Mutations at the interface of a nanobody and a Micrococcaceae WW domain-containing protein

The surface that the nanobody covers on its target, a WW domain-containing protein from Micrococcaceae, consists of a largely hydrophobic patch where strands meet a helix, flanked by loops that offer charged side chains and exposed backbone. All structures and binding changes described here come from computational prediction and scoring, not from laboratory measurement.

Target sequence: MGKRKPAAWGIVVRLDTGETFYYYLHPDRPGDEWTPRENQALRFNSEEEAQSRCRTFVTNRKAKEYYVVPLPLLRV

Starting nanobody sequence: EVQLVESGGRLVRTGGSLRLSCAASGFTFNNYVMGWFRQAPGKEREVVAAISVFGDGTWHADFVKGRFTISRDNAKNTVYLQMNSLKPEDTAVYYCAAKDSIFGSDIRDADYWGQGTQVTVSS

Computed backbone of the complex, before any changes:
Amino acid sequence: MGKRKPAAWGIVVRLDTGETFYYYLHPDRPGDEWTPRENQALRFNSEEEAQSRCRTFVTNRKAKEYYVVPLPLLRV
Amino acid sequence: EVQLVESGGRLVRTGGSLRLSCAASGFTFNNYVMGWFRQAPGKEREVVAAISVFGDGTWHADFVKGRFTISRDNAKNTVYLQMNSLKPEDTAVYYCAAKDSIFGSDIRDADYWGQGTQVTVSS
Repeated sequence: MGKRKPAAWGIVVRLDTGETFYYYLHPDRPGDEWTPRENQALRFNSEEEAQSRCRTFVTNRKAKEYYVVPLPLLRV
Repeated sequence: EVQLVESGGRLVRTGGSLRLSCAASGFTFNNYVMGWFRQAPGKEREVVAAISVFGDGTWHADFVKGRFTISRDNAKNTVYLQMNSLKPEDTAVYYCAAKDSIFGSDIRDADYWGQGTQVTVSS
């Protein structure tokens, strides 16, 4: 069986604590853009778009790594 | 050195329009949620609008919905506030603010603030 290509990609941050969070947009709270919940992650349709956006982040004392992950297919 | 410099505030008539700009320097603009605040004399400073790091999420306070629009240009390190249908109660000093979203989710606790630009709306 061949592997299916992921339908979507997300952006993740790894903090100095080792915790990871997904980039998302909260509809009502300005500035709330990181969630621990994969199912809330902002979904990019293109790996290249996700990588392009991800590369604009700069690491710092708290945010140690930003990277792109495939996201699961949405349930039907 | 971090700087947020607002510009574009002036005297306008009721029903007029105005566009504010905030030029940012000295920090990594792309990591920052940006916001506009205002403060009228004798009142507490209040949030007007905020915009996500990529510009695809926006929030506007109810008292400006449909009239004001926040936007950003990350290539120019600039955030904007388009203000339409201005009313006398919009008279205030308007401030630009920046917060790294990793260090908290509340724009009212911003890391950096601009000096403000005066908007005056006459009858």

Numbering is sequential along each chain and follows no antibody scheme. Of the nanobody's three binding loops, CDR1 lies against target Phe57, Val58 and Glu33, CDR2 reaches from target Tyr23 and Arg53 to Pro30, and CDR3 covers target Trp34 and the loop around Lys62. Each round modifies the best design so far and is compared with it, and mutations carry forward only where stated.

In round 1, Phe54Tyr in CDR2 is predicted to be strongly deleterious. The phenylalanine nestles among target Ile11, Tyr23, Arg53 and Phe57, whereas the tyrosine meets only Arg53 and Thr56. Binder Ile102 also loses its hold on target Lys62. The added hydroxyl probably suits this mostly nonpolar pocket poorly and displaces the ring.

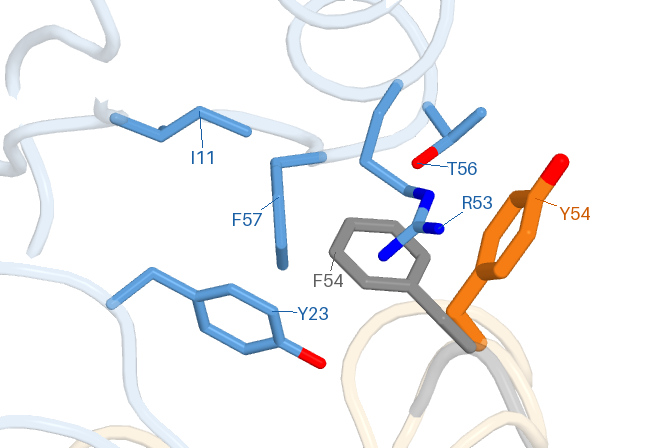
Phe54Tyr is shown with the old side chain in gray, the new one in orange, and target Ile11, Tyr23, Arg53, Thr56 and Phe57 in blue. In every panel, a dashed line is a polar contact in that particular model; the description keeps to bonds found in a majority of the models.

In round 2, Thr28Trp in CDR1 comes out ahead in the prediction and is carried forward. Like the threonine, the tryptophan rests on target Val58, but it adds a hydrogen bond to the backbone of target Thr56. The indole's reach and NH donor plausibly explain the gain. Elsewhere, binder Lys99 gains a hydrogen bond to the target Gly31 backbone, while binder Trp59 leaves target Asp28 and binder Ile102 loses its backbone bond to target Lys62.

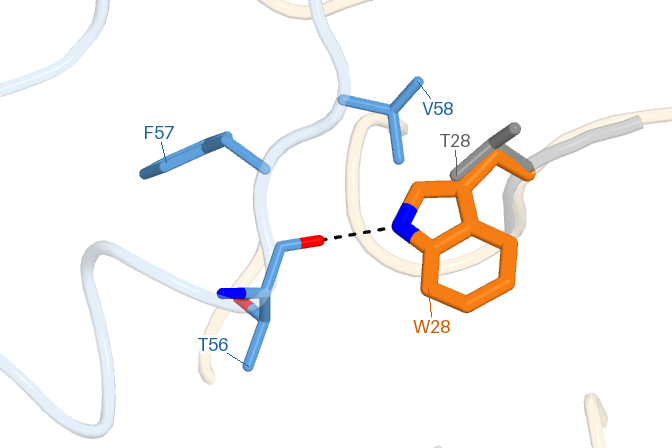
Thr28Trp appears beside target Thr56, Phe57 and Val58.

Round 3 tests Phe103Leu in CDR3, which is inferior by the score. Both side chains lie against target Lys62, but the bond from binder Lys99 to target Gly31 disappears. The cost may therefore come from a shift in the loop.

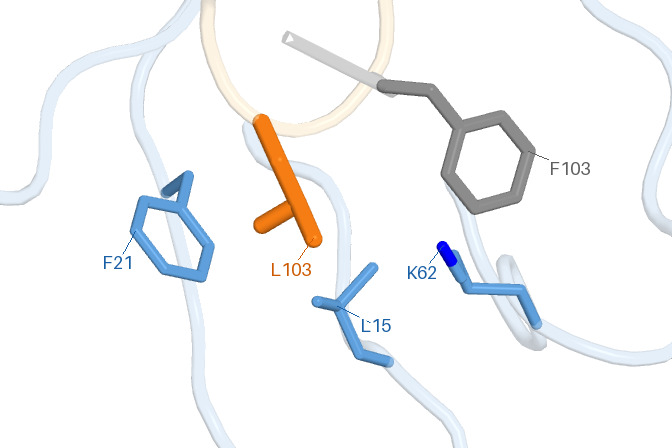
Phe103Leu is shown with target Leu15, Phe21 and Lys62, the old binder overlaid on the new pose.

Asp106Arg, the CDR3 mutation of round 4, is expected to reduce affinity. The aspartate only grazes target Arg29, Pro30 and Gly31, and the arginine grazes Pro30 alone. A positive charge near target Arg29 may be unfavorable, although such faint contacts explain little.

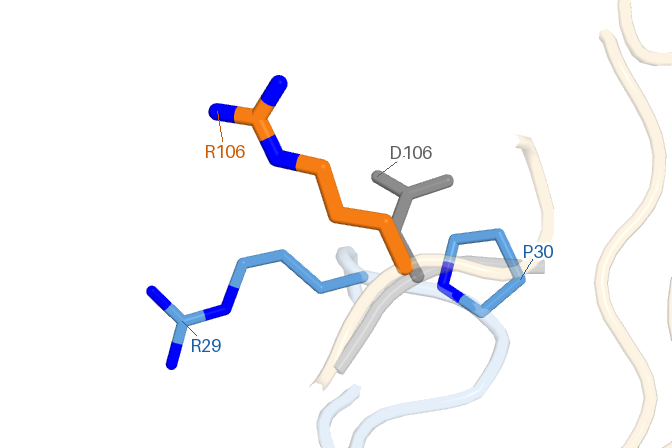
Asp106Arg is drawn with target Arg29 and Pro30.

In round 5, Asp56Gly in CDR2 comes out behind in the prediction. The aspartate forms a salt bridge with target Arg53 in the starting design, but by now only brushes target Leu25 and Leu42. Glycine makes no lasting contact, and its flexibility may loosen the loop that carries binder Phe54.

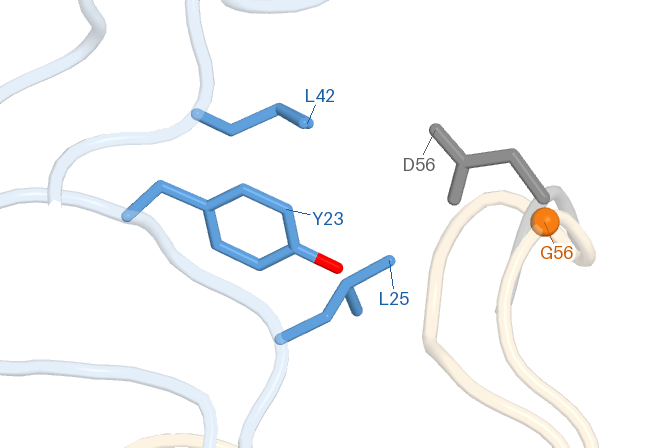
Asp56Gly appears with target Tyr23, Leu25 and Leu42.

Round 6 pairs Phe54Leu in CDR2 with Lys99Ala in CDR3, and the variant is far inferior by the score. Its position on the target cannot be modelled reliably. Leucine lacks the flat ring that sits against target Tyr23 and Phe57, and alanine cannot make the lysine's hydrogen bond to target Gly31. Either loss could be responsible.

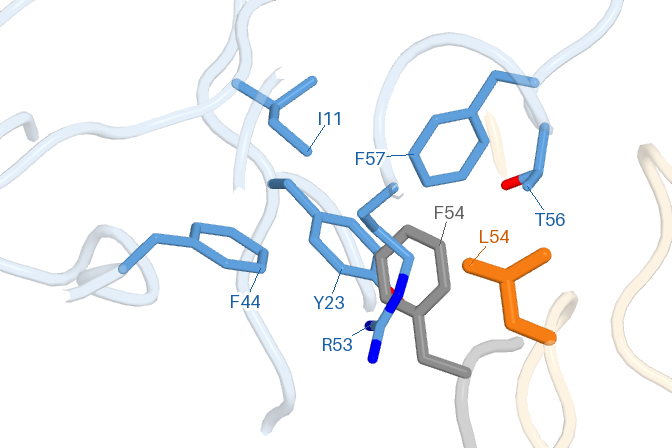
Phe54Leu is shown among target Ile11, Tyr23, Phe44, Arg53, Thr56 and Phe57.

In round 7, Asn31Ser in CDR1 is expected to reduce affinity sharply. The asparagine leans on target Phe57 and hydrogen bonds to the Val58 backbone, while serine scarcely reaches Phe57 and seems too short to make that bond. New hydrogen bonds from binder Ser101 to target Glu33 and Trp34 do not compensate.

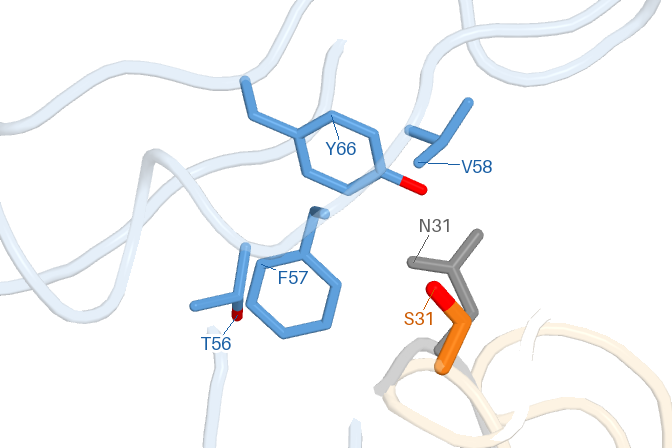
Asn31Ser is drawn beside target Thr56, Phe57, Val58 and Tyr66.

Round 8 combines Asp56Ile in CDR2 with Phe103Gln in CDR3; the pair is superior by the score, and both mutations are kept. The isoleucine lightly touches target Leu25 and Leu42, as the aspartate does, and also Arg53. The glutamine gives up the phenylalanine's contact with target Lys62. A nonpolar residue may suit the two leucines, and a polar one may suit an exposed position, but neither mutation is tested alone.

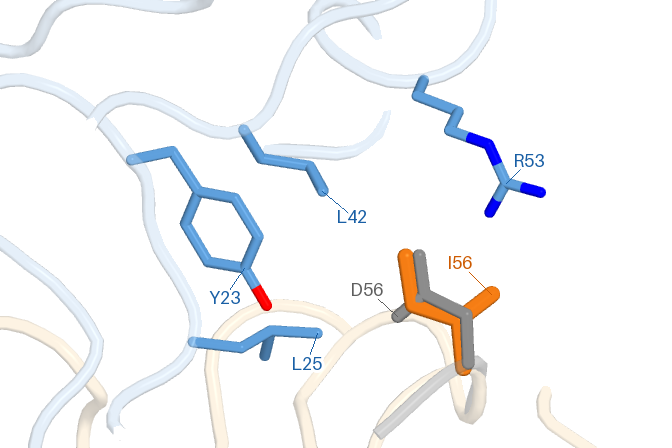
Asp56Ile appears with target Tyr23, Leu25, Leu42 and Arg53.

In round 9, Asn31Asp with Phe54Leu comes out far behind in the prediction, and no dependable complex emerges. Aspartate lacks the amide NH2 that can donate a hydrogen bond to the target Val58 backbone, and leucine again removes the ring from the pocket at target Tyr23. Their effects cannot be separated.

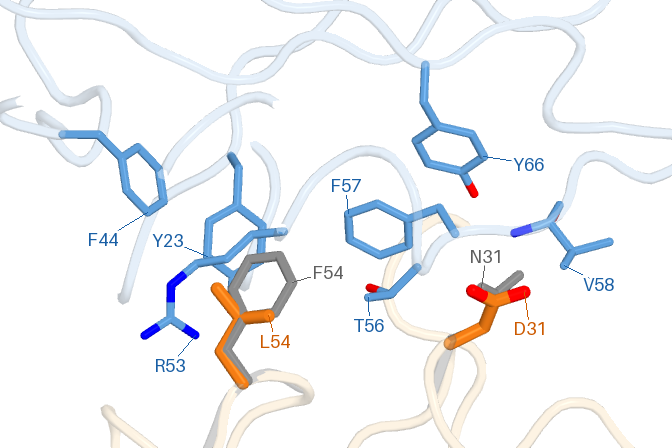
Phe54Leu and Asn31Asp are overlaid on the earlier design's pose, near target Tyr23, Arg53, Phe57 and Val58.

Asn31Met, in round 10, is predicted to be highly deleterious, and the binder's placement becomes uncertain. Methionine could in principle lie against target Phe57, but it cannot reproduce the asparagine's bond to the Val58 backbone. Together with the serine and aspartate variants, this suggests that the site needs a donor of just the asparagine's length.

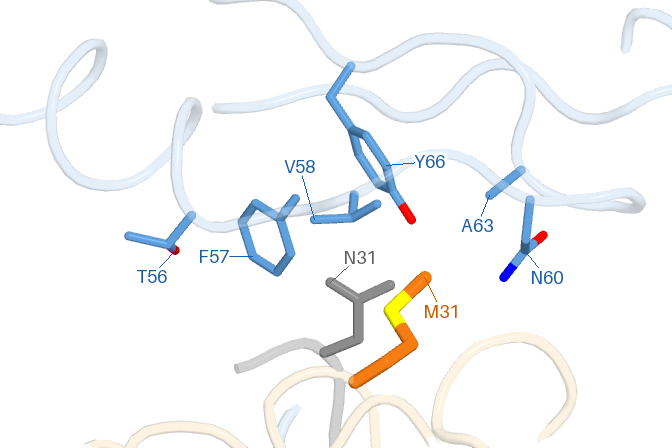
Asn31Met is shown with target Thr56, Phe57, Val58, Asn60, Ala63 and Tyr66.

Round 11 introduces Trp59Met in CDR2 and Ser101Gly in CDR3, which together are expected to reduce affinity greatly. The tryptophan covers target Asp28 and Pro30, and the serine hydrogen bonds to target Trp34. Losing both a broad ring and a hydroxyl probably weakens two separate sites, though there is no trustworthy model of the complex to confirm this.

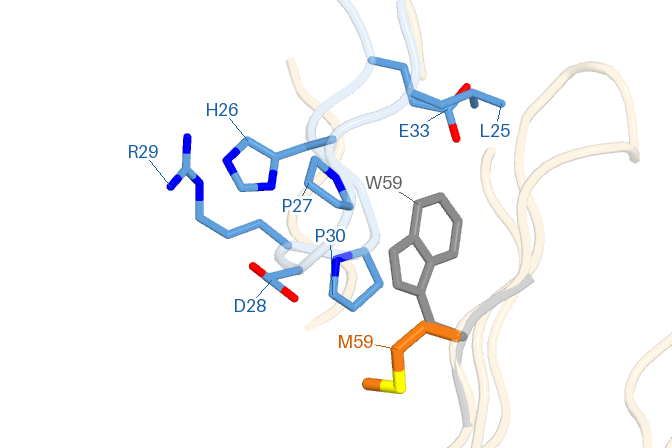
Trp59Met is placed on the earlier design's pose, with target Leu25 through Pro30 and Glu33.

In round 12, Asn30Ser in CDR1 with Asp106Ile in CDR3 is inferior by the score. The serine preserves contact with target Thr56. The isoleucine presses closer to target Pro30 than the aspartate does and forms a hydrogen bond with it, backbone to backbone. However, binder Lys99 loses target Gly31, and binder Ser105 trades target Asp32 for a bond to the Pro30 backbone. This rearrangement may cost more than the new contacts return.

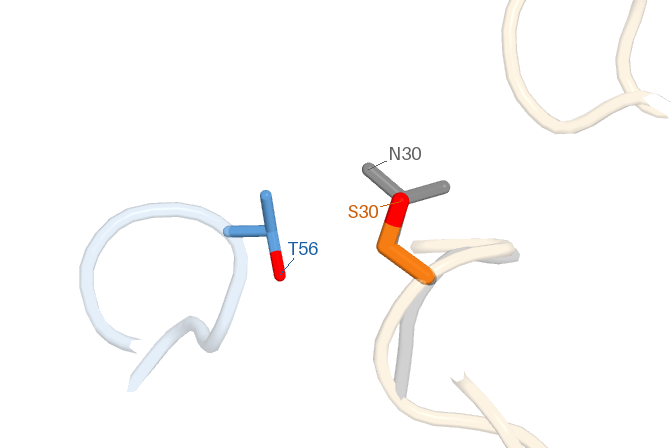
Asn30Ser is drawn next to target Thr56.

Val33Ile, made in CDR1 in round 13, comes out far behind in the prediction. Both residues sit against target Gly31 and Glu33, but binder Lys99 no longer lies snugly on Gly31, and binder Asp100 loses its hydrogen bond to target Asn60. One extra carbon may be enough to crowd this spot and displace CDR3.

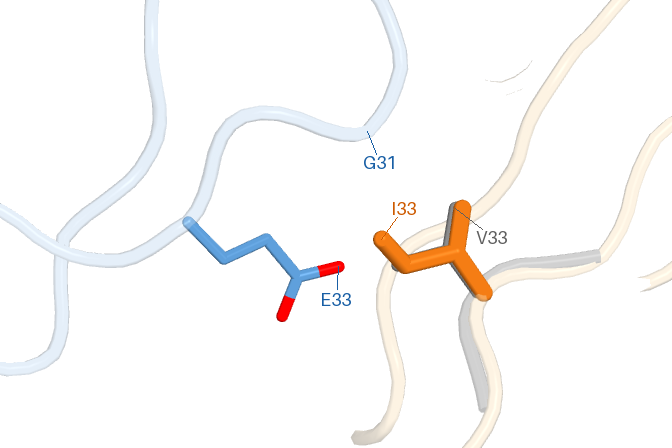
Val33Ile appears with target Gly31 and Glu33.

In round 14, Val53Lys in CDR2 plus Ser105Leu in CDR3 is predicted to be severely deleterious, leaving no well-defined binding mode. The valine contacts target Tyr23 and Phe57 while its backbone bonds to Glu33, so lysine would probably bury a charge among aromatic rings. Leucine in place of the serine beside acidic target Asp32 may add to the penalty.

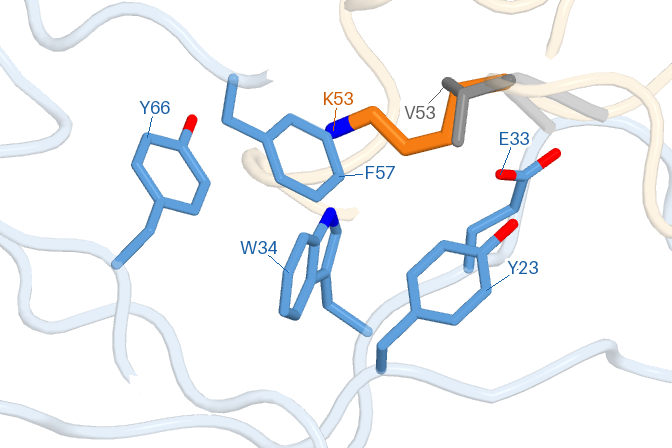
Val53Lys is superimposed on the earlier design's pose, with target Tyr23, Glu33, Trp34, Phe57 and Tyr66.

Round 15 makes two CDR3 mutations, Ile102Trp and Asp106Val, and the result is greatly inferior by the score. The variant cannot be positioned with confidence. The isoleucine fits among target Trp34, Lys62 and Ala63, where tryptophan may be too bulky. The aspartate only skims target Pro30, but its earlier replacements also fall behind, so the valine may contribute.

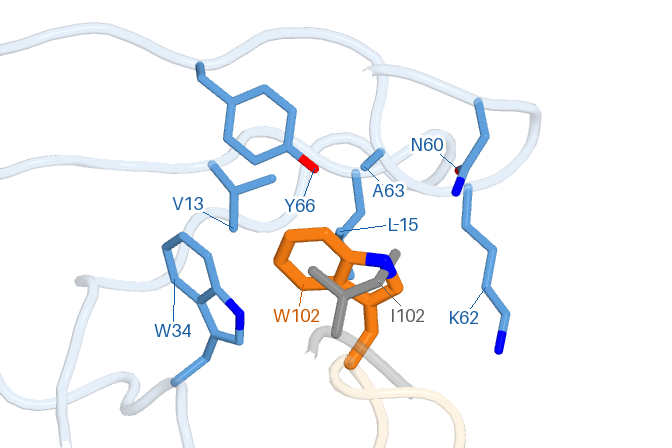
Ile102Trp is shown among target residues including Val13, Trp34, Lys62 and Ala63.

In round 16, Gly57Leu in CDR2 is expected to reduce affinity by a wide margin. Leucine turns a glancing contact with target Leu25 into a firm one, but binder Trp28 loses its hydrogen bond to target Thr56, binder Asn30 leaves that same residue, and binder Val53 leaves target Tyr23. The new side chain appears to push the binder out of position.

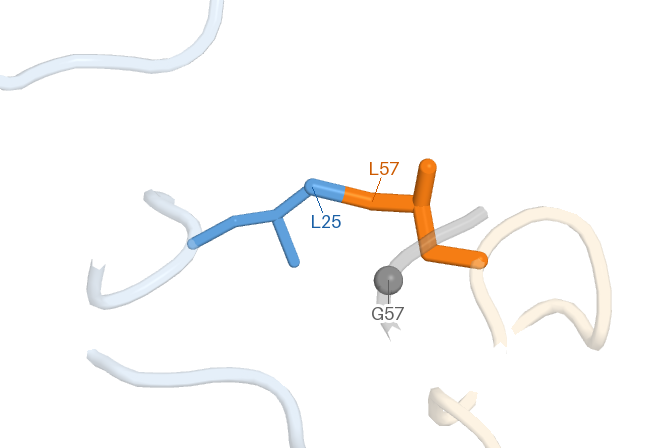
Gly57Leu is drawn with target Leu25.

Phe29Thr, the CDR1 mutation of round 17, is predicted to be deleterious. Neither residue makes sustained contact with the target, yet neighboring binder Trp28 loses both target Thr56 and Val58. Binder Asn30 and Asn31 gain contacts with these residues without making up the difference. The phenylalanine probably supports the loop from within.

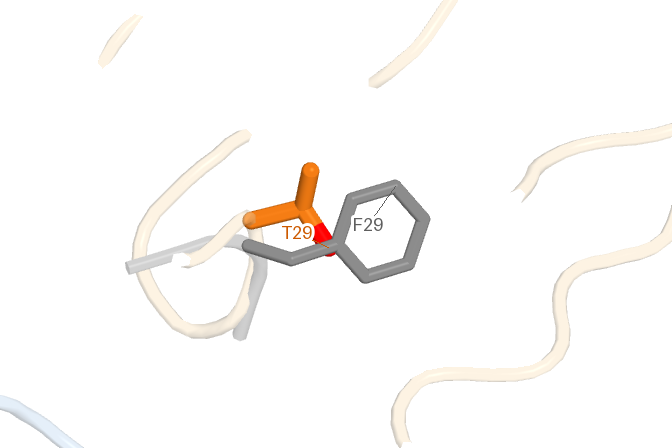
Phe29Thr is shown with no target residue near enough to draw.

In round 18, Gly104Ala with Ser105Glu in CDR3 comes out far behind in the prediction, and the bound arrangement is unresolved. The glycine passes close to target Gly31, and the serine rests on target Asp32. Alanine may restrict the turn, while glutamate may be repelled by target Asp32 and Glu33.

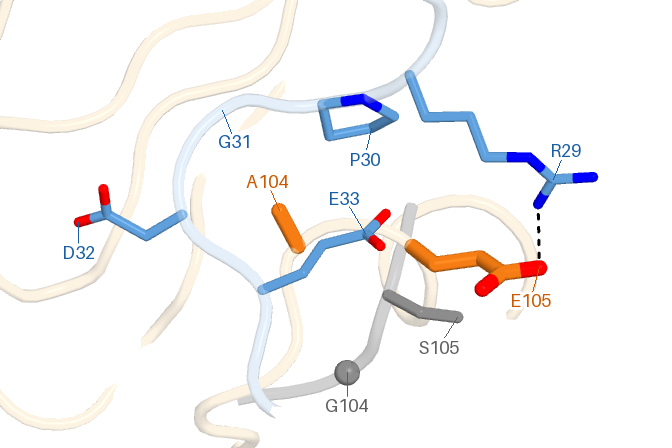
Ser105Glu and Gly104Ala appear with target Arg29 through Glu33.

The best design overall is that of round 8, carrying Thr28Trp, Asp56Ile and Phe103Gln. It is far superior to the starting design by the score, and its interface is predicted with confidence.

Final nanobody sequence: EVQLVESGGRLVRTGGSLRLSCAASGFWFNNYVMGWFRQAPGKEREVVAAISVFGIGTWHADFVKGRFTISRDNAKNTVYLQMNSLKPEDTAVYYCAAKDSIQGSDIRDADYWGQGTQVTVSS

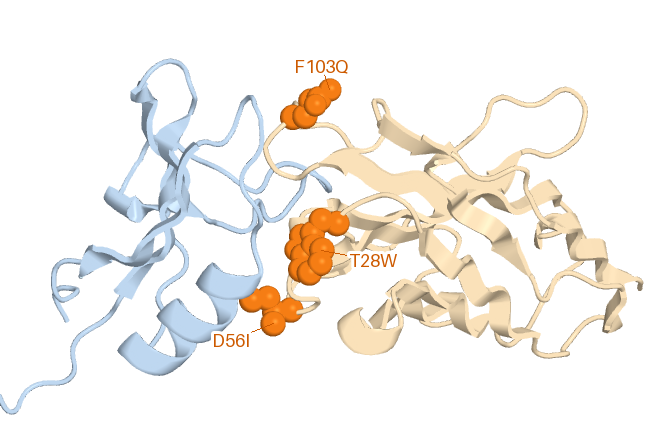
The whole final complex is shown with the target in pale blue, the binder in pale orange, and the side chains that differ from the start as orange spheres.

Against this target, the predictions favor a closely fitted nonpolar core surrounded by hydrogen bonds to the target's backbone. Single mutations give the clearest guidance. They favor phenylalanine at binder position 54 for the pocket of target Ile11, Tyr23, Arg53 and Phe57, asparagine at binder position 31 for the target Val58 backbone, and a compact valine at binder position 33 against target Gly31 and Glu33. Tryptophan at binder position 28 extends the interface to the target Thr56 backbone, apparently supported by binder Phe29.

Paired mutations argue, less directly, for keeping the nonpolar binder residues Val53, Trp59 and Ile102, the hydrogen-bonding Lys99 and Ser101, and the small Gly104 and Ser105. They also favor binder Ile56 together with Gln103 at the rim. The predictions disfavor a hydroxyl on the ring at binder position 54, extra bulk at positions 33 and 57, and replacement of binder Asp106. New charges facing the target's aromatic patch or clashing with its acidic loop are probably unfavorable too. An added contact is not expected to help when it displaces the binder from target Thr56, Tyr23 or Gly31.